# Nanobody Mutations at the Surface of a Nucleotidyl Transferase Domain Protein

The target is the polymerase nucleotidyl transferase domain-containing protein from Hyphomicrobiales, and the binder is a nanobody.

Target sequence: MSGSGRCSPEATTLAQRKRNEATRRTLAADAAVRALRDYARGHGGRYVVFGSYVTGAMRYDSDLDVLVDFPVELTPQAWRFAEDVCAGTAVPLDIHDARTATPAFCERVMSRGLLLP

Starting design: QVQLQESGGGLVQAGGSLRLSCAASGIISRNANAAWYRQTPGKQRERIAIIRFTGLTFYVDSVKGRFTISRDDAKNTMYLQMNSLIPEDTAVYYCNLLEYGDDGVPEFWGRGTQVTVSS

Structure prediction before any mutation:
Amino acid sequence: MSGSGRCSPEATTLAQRKRNEATRRTLAADAAVRALRDYARGHGGRYVVFGSYVTGAMRYDSDLDVLVDFPVELTPQAWRFAEDVCAGTAVPLDIHDARTATPAFCERVMSRGLLLP
Amino acid sequence: QVQLQESGGGLVQAGGSLRLSCAASGIISRNANAAWYRQTPGKQRERIAIIRFTGLTFYVDSVKGRFTISRDDAKNTMYLQMNSLIPEDTAVYYCNLLEYGDDGVPEFWGRGTQVTVSS
Repeated sequence: MSGSGRCSPEATTLAQRKRNEATRRTLAADAAVRALRDYARGHGGRYVVFGSYVTGAMRYDSDLDVLVDFPVELTPQAWRFAEDVCAGTAVPLDIHDARTATPAFCERVMSRGLLLP
Repeated sequence: QVQLQESGGGLVQAGGSLRLSCAASGIISRNANAAWYRQTPGKQRERIAIIRFTGLTFYVDSVKGRFTISRDDAKNTMYLQMNSLIPEDTAVYYCNLLEYGDDGVPEFWGRGTQVTVSS
């Protein structure tokens, strides 16, 4: 998209485009995480966000990493909600179900991640 | 280079309150996240609160509803308001600053401040 007829596209280097995209993904991920927190608060379960979002190292190609930890009867809706939110915020999603992930993986994610709500 | 200095720690009775401050020397990036950690003897340092540069906050379950992280960009200072303190909150509290960047994520730590909650 052209931002301005007077602003040159050649002023944006590859490094700048990567920084701009990393910033865009970070802001989009923040919006998604706010929505996930509100959903979990209202629907009796939790999400756990982990990975680069938590460490602060989100890159231009980073996904939002989410563990779904809801009661079994609520999991399908919570899973779909996370997919819908990330599609709407244009952030790629790497999503996991606490009930099917390995116990070692879940323990690491629960201990180091950001629990929502 | 950024240097962080915590203050506001001390001895307090259970049920009391403390407000920790973390003053930064130097310029903090607008994209920096701030966090508070605590450590008790014999345990690993635990992240208990984060405030992202967007204002979004997160807490561990053990402090939710009792602790509030905030920041004042005009003063280059981050805060942790600690209410309804219990003896289990006794620890050294550290502030942490993490900046976003393509080529690394510089991390800065304070020297820590002791909080002791008497029963």

Residues are numbered sequentially along each chain. Every structure and every outcome below is computed, not measured, so real binding could turn out differently.

## A32L and N33Q

Two neighbours in CDR1 change together: A to L at position 32 and N to Q at position 33. Engagement of the target by this variant is predicted to wane. In the parent, here the starting design, neither A32 nor N33 holds a steady contact with the target, and the model finds no reliable placement for L32 or Q33. The contacts therefore do not explain the drop. The parent stays as it was.

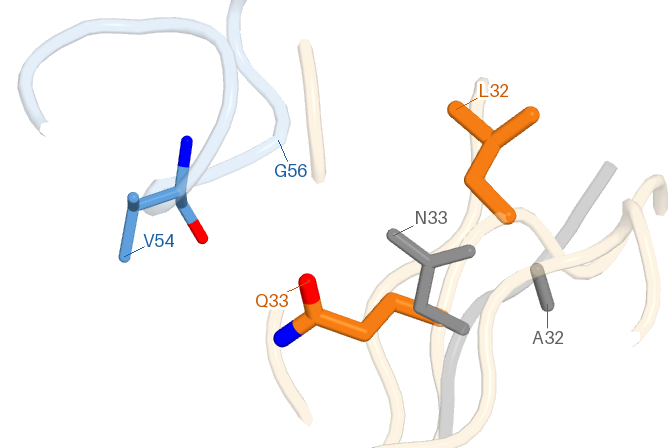
Close-up of A32L and N33Q, laid onto the parent's pose, near V54 and G56 of the target, with old side chains gray, new ones orange and target residues blue. The close-ups each come from a single predicted structure, whose polar contacts are dashed; some don't hold up in repeat predictions, and the text doesn't count them.

## N33Q and R52T

N to Q at position 33 appears again, now with R to T at position 52 in CDR2. With these mutations, the binder is predicted to hold the target less firmly. The parent's R52 packs against the target's D30 and Y53, forms a salt bridge with D30, and hydrogen-bonds to Y53 and its backbone. The position of T52 is uncertain, but threonine has no charge to offer D30, which probably matters. Neither mutation is kept.

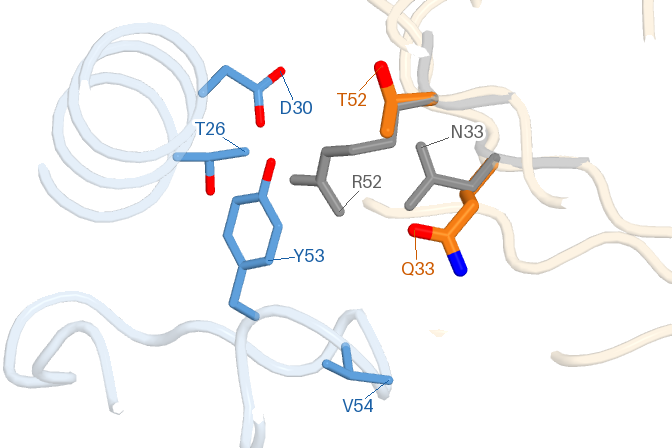
Close-up of R52T and N33Q, laid onto the parent's pose, with target residues T26, D30, Y53 and V54.

## F58L and L98V

This design pairs F to L at position 58 in CDR2 with L to V at position 98 in CDR3. The variant is predicted to lose affinity for the target. F58 packs against V33, L114 and L116 of the target, and L98 against T55. Neither replacement is placed with confidence. Both remain hydrophobic, so the contacts offer no clear reason for the loss. The starting design remains the parent.

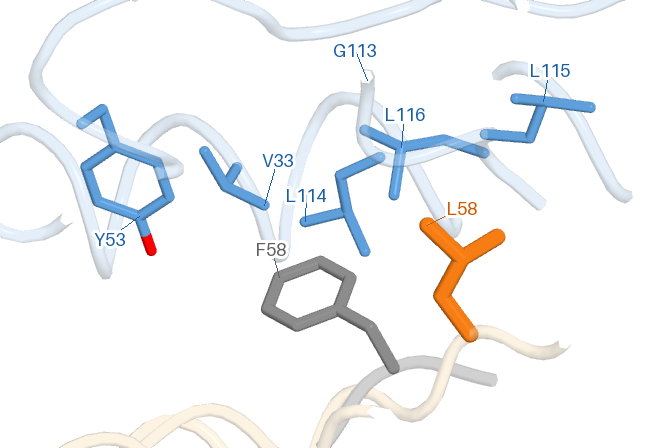
Close-up of F58L with target residues V33, Y53, G113, L114, L115 and L116.

## N33Q and L98V

Here N to Q at position 33 is combined with L to V at position 98. Under this pair, the predicted affinity of the binder moves upward. N33 had no steady contact, whereas the side chain of Q33 hydrogen-bonds to the backbone of the target's V54 and packs on G56. V98 also packs on G56, where L98 had packed on T55. Glutamine's extra length over asparagine may help it reach the target. Both mutations carry forward into a new parent, though their effects cannot be separated.

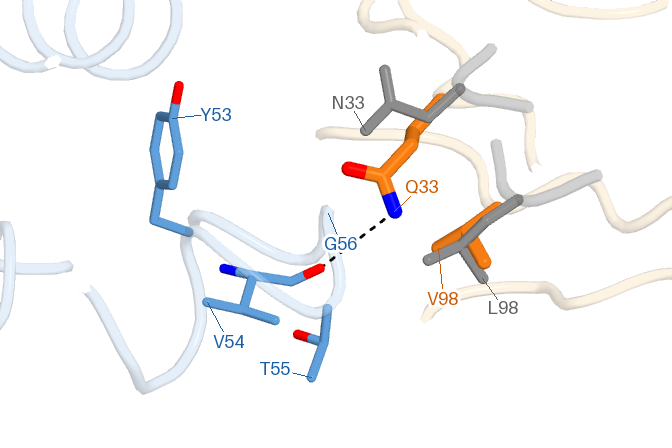
Close-up of N33Q and L98V with target residues Y53, V54, T55 and G56.

## Q33R and Y100F

Q to R at position 33 joins Y to F at position 100 in CDR3. The way I see it, this pair is a large predicted loss for binding. The parent's Q33 bonds to the backbone of V54 and packs on G56, while Y100 packs on the target's T26 and G56. Neither new side chain settles into a dependable position. Arginine puts a positive charge where a neutral side chain had fitted, a possible cause. Both mutations are dropped.

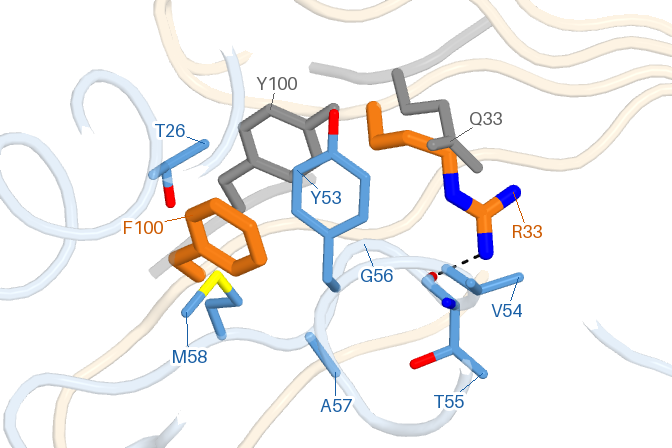
Close-up of Q33R and Y100F with target residues T26, Y53, V54, T55, G56, A57 and M58.

## N31I and F58L

N to I at position 31 in CDR1 accompanies F to L at position 58. Engagement of the target by this variant is predicted to intensify greatly. Yet the direct contacts shrink: N31 gives up a hydrogen bond to T23, and position 58 keeps V33 and L114 but loses Y53 and L116. Elsewhere the binder gains packing, with R47 on V54, I50 on L114 and D61 on L115. The smaller leucine may give these neighbours room to settle. Both mutations join the parent.

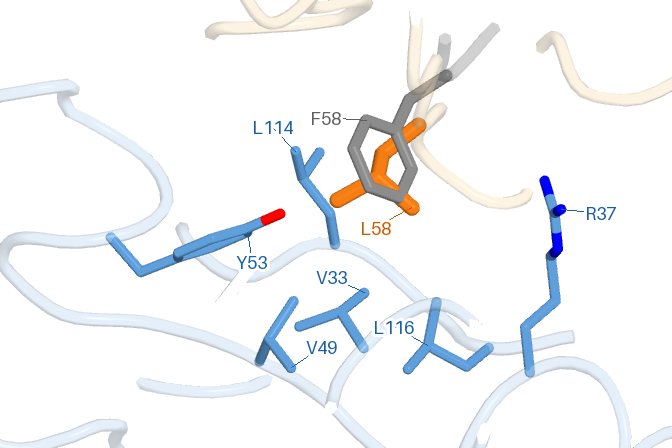
Close-up of F58L with target residues V33, R37, V49, Y53, L114 and L116.

## R52E and F53N

In CDR2, R to E at position 52 comes with F to N at position 53. With these mutations, the binder is predicted to hold the target far less firmly. R52 still forms its salt bridge with the target's D30 in the parent, and F53 packs on T26 and L27. The new residues have no reliable pose. Glutamate would set a negative charge near the negative D30, a likely source of repulsion. The parent is unchanged.

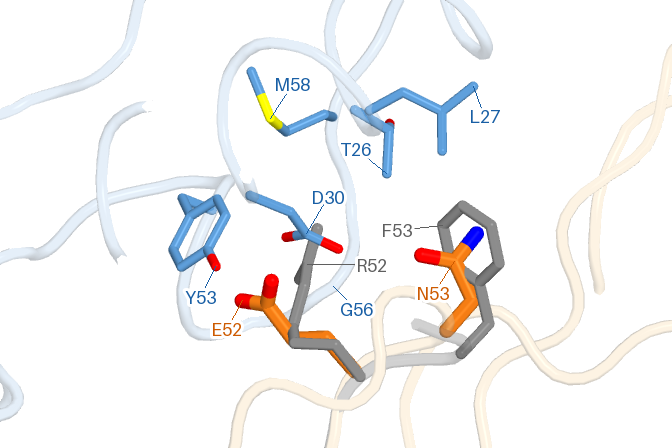
Close-up of R52E and F53N, laid onto the parent's pose, with target residues T26, L27, D30, Y53, G56 and M58.

## G55L and L56W

Two more CDR2 neighbours change: G to L at position 55 and L to W at position 56. The variant is predicted to lose much of its affinity for the target. G55 only grazes R34, while L56 packs on D30, V33 and R34. The model cannot place either replacement securely. Both are bulkier than what they replace, so crowding is a plausible explanation. Neither is retained.

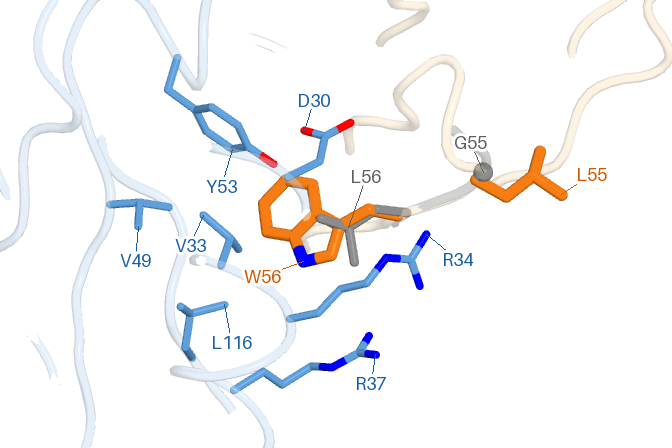
Close-up of G55L and L56W, laid onto the parent's pose, with target residues D30, V33, R34, R37, V49, Y53 and L116.

## Q33S and L58Y

Q to S at position 33 is paired with L to Y at position 58. Under these mutations, the predicted affinity moves sharply downward. The parent's Q33 bonds to the backbone of V54 and packs on G56, and L58 packs on V33 and L114. No trustworthy contacts emerge for S33 or Y58. Serine is shorter than glutamine and may not reach the target as well. The parent keeps Q33 and L58.

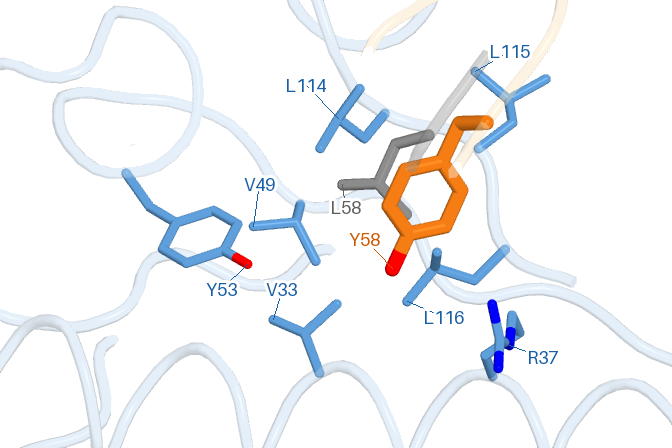
Close-up of L58Y with target residues V33, R37, V49, Y53, L114, L115 and L116.

## F53L and G55S

F to L at position 53 meets G to S at position 55, both in CDR2. The way I see it, this pair is a predicted gain for binding. The contacts do not show why. F53 packed on T26 and L27, but L53 has no steady contact, and S55 merely grazes R34, as G55 did. In CDR3, Y100 loses its packing on T26, and D102 loses its packing and salt bridge with the target's R19. Both mutations carry forward all the same.

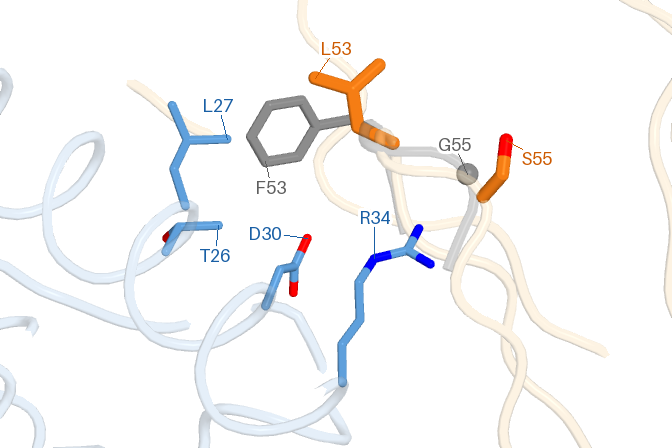
Close-up of F53L and G55S with target residues T26, L27, D30 and R34.

## R52V and T54G

R to V at position 52 is combined with T to G at position 54. Engagement of the target by this variant is predicted to wane severely. In the parent, R52 forms a salt bridge with D30, while T54 hydrogen-bonds to D30, packs on it, and makes a backbone hydrogen bond to R34. The new residues lack a dependable placement. Neither valine nor glycine has a polar side chain for D30, which likely contributes. The parent stands.

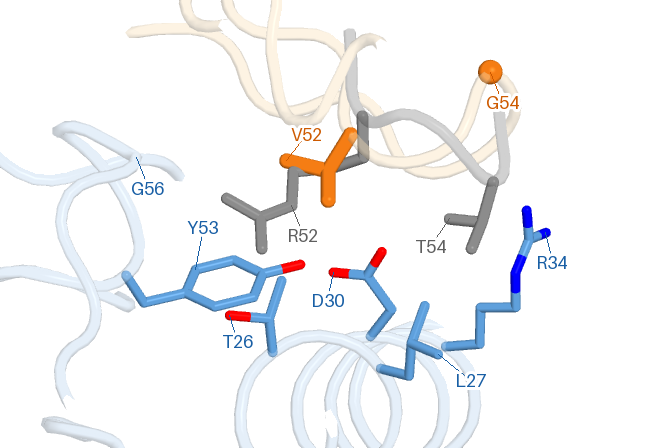
Close-up of R52V and T54G, laid onto the parent's pose, with target residues T26, L27, D30, R34, Y53 and G56.

## R52G and V98L

R to G at position 52 comes with V to L at position 98, which restores the starting residue there. With these mutations, the binder is predicted to hold the target far less firmly. R52 contacts D30 and Y53 in the parent, and V98 packs on G56; the model gives no firm position for either replacement. Glycine has no side chain with which to pair with D30, a probable factor. Both mutations are set aside.

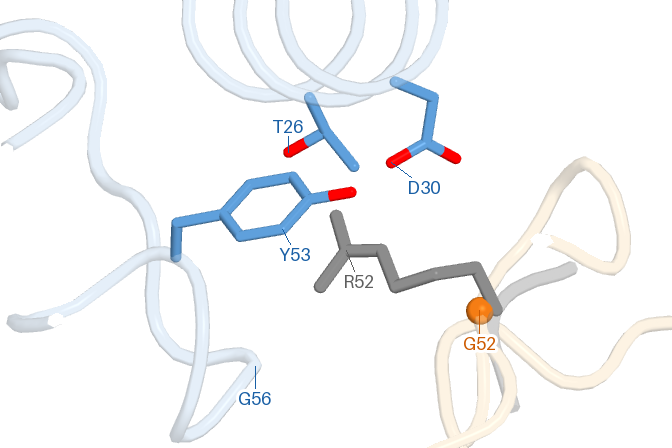
Close-up of R52G, laid onto the parent's pose, with target residues T26, D30, Y53 and G56.

## L58Y and D102Y

L to Y at position 58 returns beside D to Y at position 102 in CDR3. The variant is predicted to lose a great deal of affinity. Y58 packs on V33, L114 and L116, just as L58 does, and Y102 packs on R19, which D102 only grazes. R47 exchanges a bond to the backbone of V54 for one to G113, and K64 loses its bond to the backbone of P117. T57 gains a backbone bond to R37, and D103 a salt bridge with K18. Tyrosine's polar hydroxyl may sit poorly in this hydrophobic patch. The parent remains.

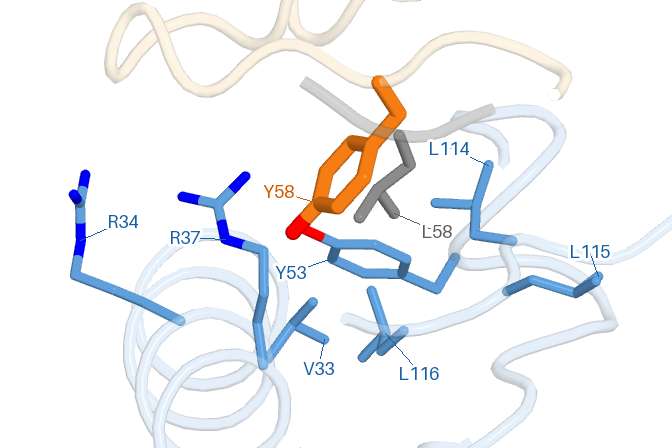
Close-up of L58Y with target residues V33, R34, R37, Y53, L114, L115 and L116.

## R52P and V105F

R to P at position 52 is joined by V to F at position 105 in CDR3. Under this pair, the predicted affinity moves steeply downward. The parent's R52 holds D30 and Y53, and V105 packs on the target's A57. Neither replacement has a pose worth reading. Proline, being uncharged, cannot replace the salt bridge to D30, which may account for part of the loss. The parent does not change.

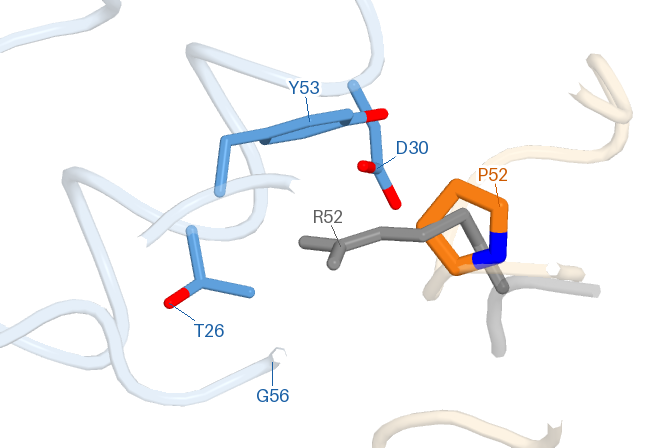
Close-up of R52P, laid onto the parent's pose, with target residues T26, D30, Y53 and G56.

## L56E and L58Y

L to E at position 56 appears with L to Y at position 58. The way I see it, this pair is a large predicted loss for binding. E56 gains salt bridges with the target's R34 and R37, and Y58 adds R37 to its packing on V33, L114 and L116. However, position 56 no longer packs on V33, I50 loses L114, and T54 loses its backbone bond to R34. Giving up hydrophobic packing may cost more than the new charge pairs return. Neither mutation is adopted.

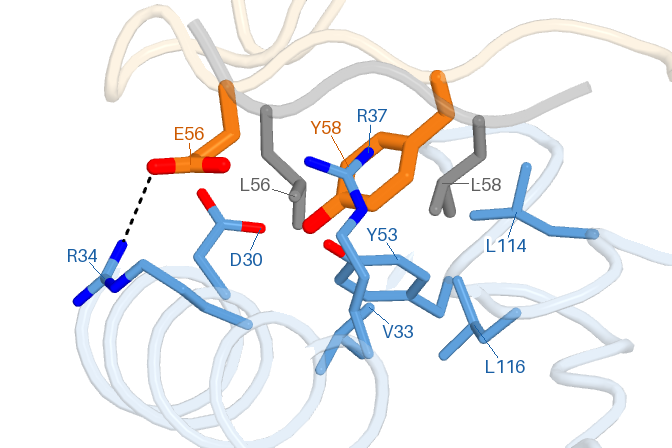
Close-up of L56E and L58Y with target residues D30, V33, R34, R37, Y53, L114 and L116.

## V98Y and G101W

Within CDR3, V to Y at position 98 joins G to W at position 101. Engagement of the target by this variant is predicted to wane strongly. Y98 keeps the packing on G56 and adds a hydrogen bond to the backbone of T55. G101 only grazes R19, and W101 makes no steady contact. The listed contacts do not account for the loss, though the added bulk could be hard to accommodate. V98 and G101 stay.

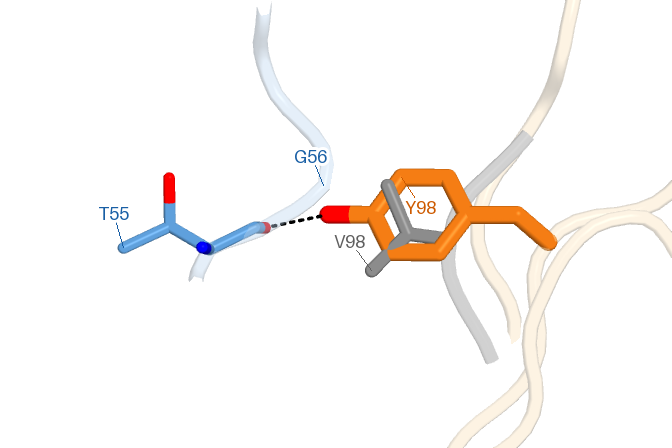
Close-up of V98Y with target residues T55 and G56.

## L58Y and V105T

L to Y at position 58 is now paired with V to T at position 105. With these mutations, the binder is predicted to hold the target far less firmly. Y58 packs on V33, R37, L114 and L116 and hydrogen-bonds to Y53, while T105 still packs on A57. Around them, T54 loses its backbone bond to R34, and L56 trades V33 for D30. The polar groups introduced among hydrophobic contacts may be unfavorable. The parent is kept.

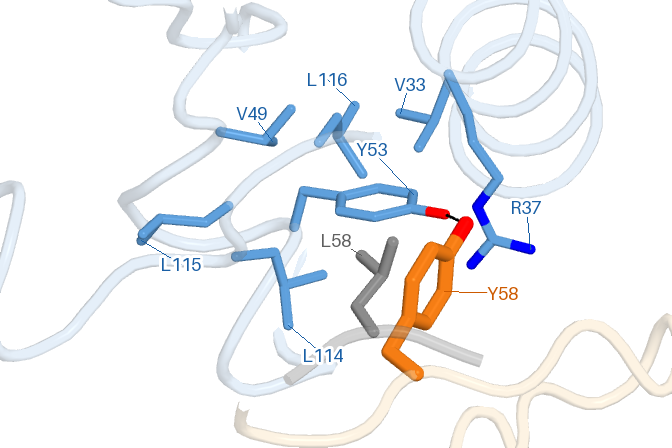
Close-up of L58Y with target residues V33, R37, V49, Y53, L114, L115 and L116.

## L56S and Y59H

L to S at position 56 accompanies Y to H at position 59, also in CDR2. The variant is predicted to lose much of its affinity for the target. L56 packs on V33 and R34, and Y59 only grazes L114 and L115. Neither S56 nor H59 can be placed reliably. Serine is small and polar, so it probably cannot replace leucine's hydrophobic packing. Both mutations are left out.

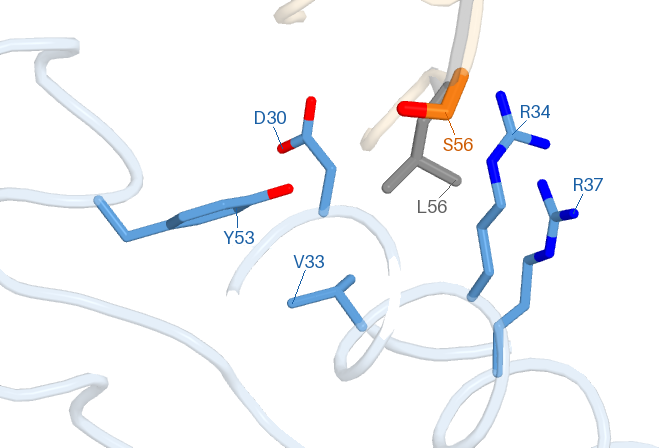
Close-up of L56S, laid onto the parent's pose, with target residues D30, V33, R34, R37 and Y53.

## The Best Design

The overall best is the parent that gained F53L and G55S. It differs from the start by N31I, N33Q, F53L, G55S, F58L and L98V, and its predicted binding is far stronger.

Final design: QVQLQESGGGLVQAGGSLRLSCAASGIISRIAQAAWYRQTPGKQRERIAIIRLTSLTLYVDSVKGRFTISRDDAKNTMYLQMNSLIPEDTAVYYCNLVEYGDDGVPEFWGRGTQVTVSS

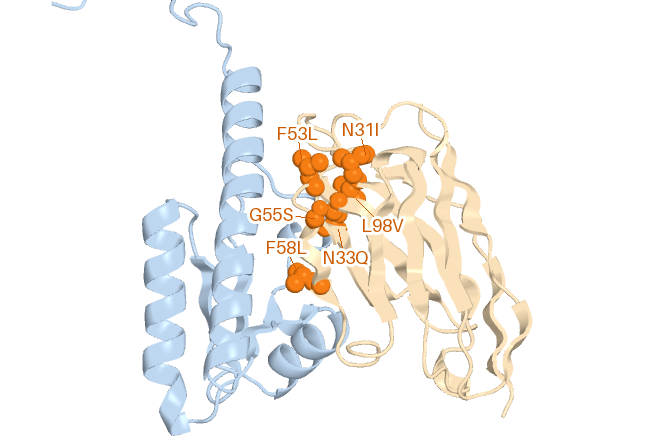
The whole final complex, with the target pale blue, the binder pale orange, and side chains that differ from the start shown as orange spheres.

## What This Target Wants from a Binder

The predictions favor a CDR2 that combines charge with compact hydrophobic packing. At position 52, arginine suits the target's D30 and Y53. Threonine, glutamate, valine, glycine and proline all came with predicted losses, and none can supply its positive charge. T54 adds polar contacts to D30, though its only replacement was tested alongside a change at R52.

Leucine is favored at position 56, where tryptophan, glutamate and serine each accompanied a large loss. Position 58 faces V33, L114 and L116. Leucine entered there in a much improved pair, after an earlier pair containing it had done worse, and tyrosine fared badly in all four of its pairings. At position 55, serine came with a gain and leucine with a loss.

Beside CDR2, glutamine at position 33 reaches the backbone of V54, and a small valine at position 98 packs on G56. These two improved the prediction together, so neither can claim the credit.

The predictions therefore advise against removing the positive charge at position 52, adding bulk or polarity at positions 56 and 58, or judging a design by its number of contacts. Because every mutation was tested in a pair, these remain leanings rather than rules.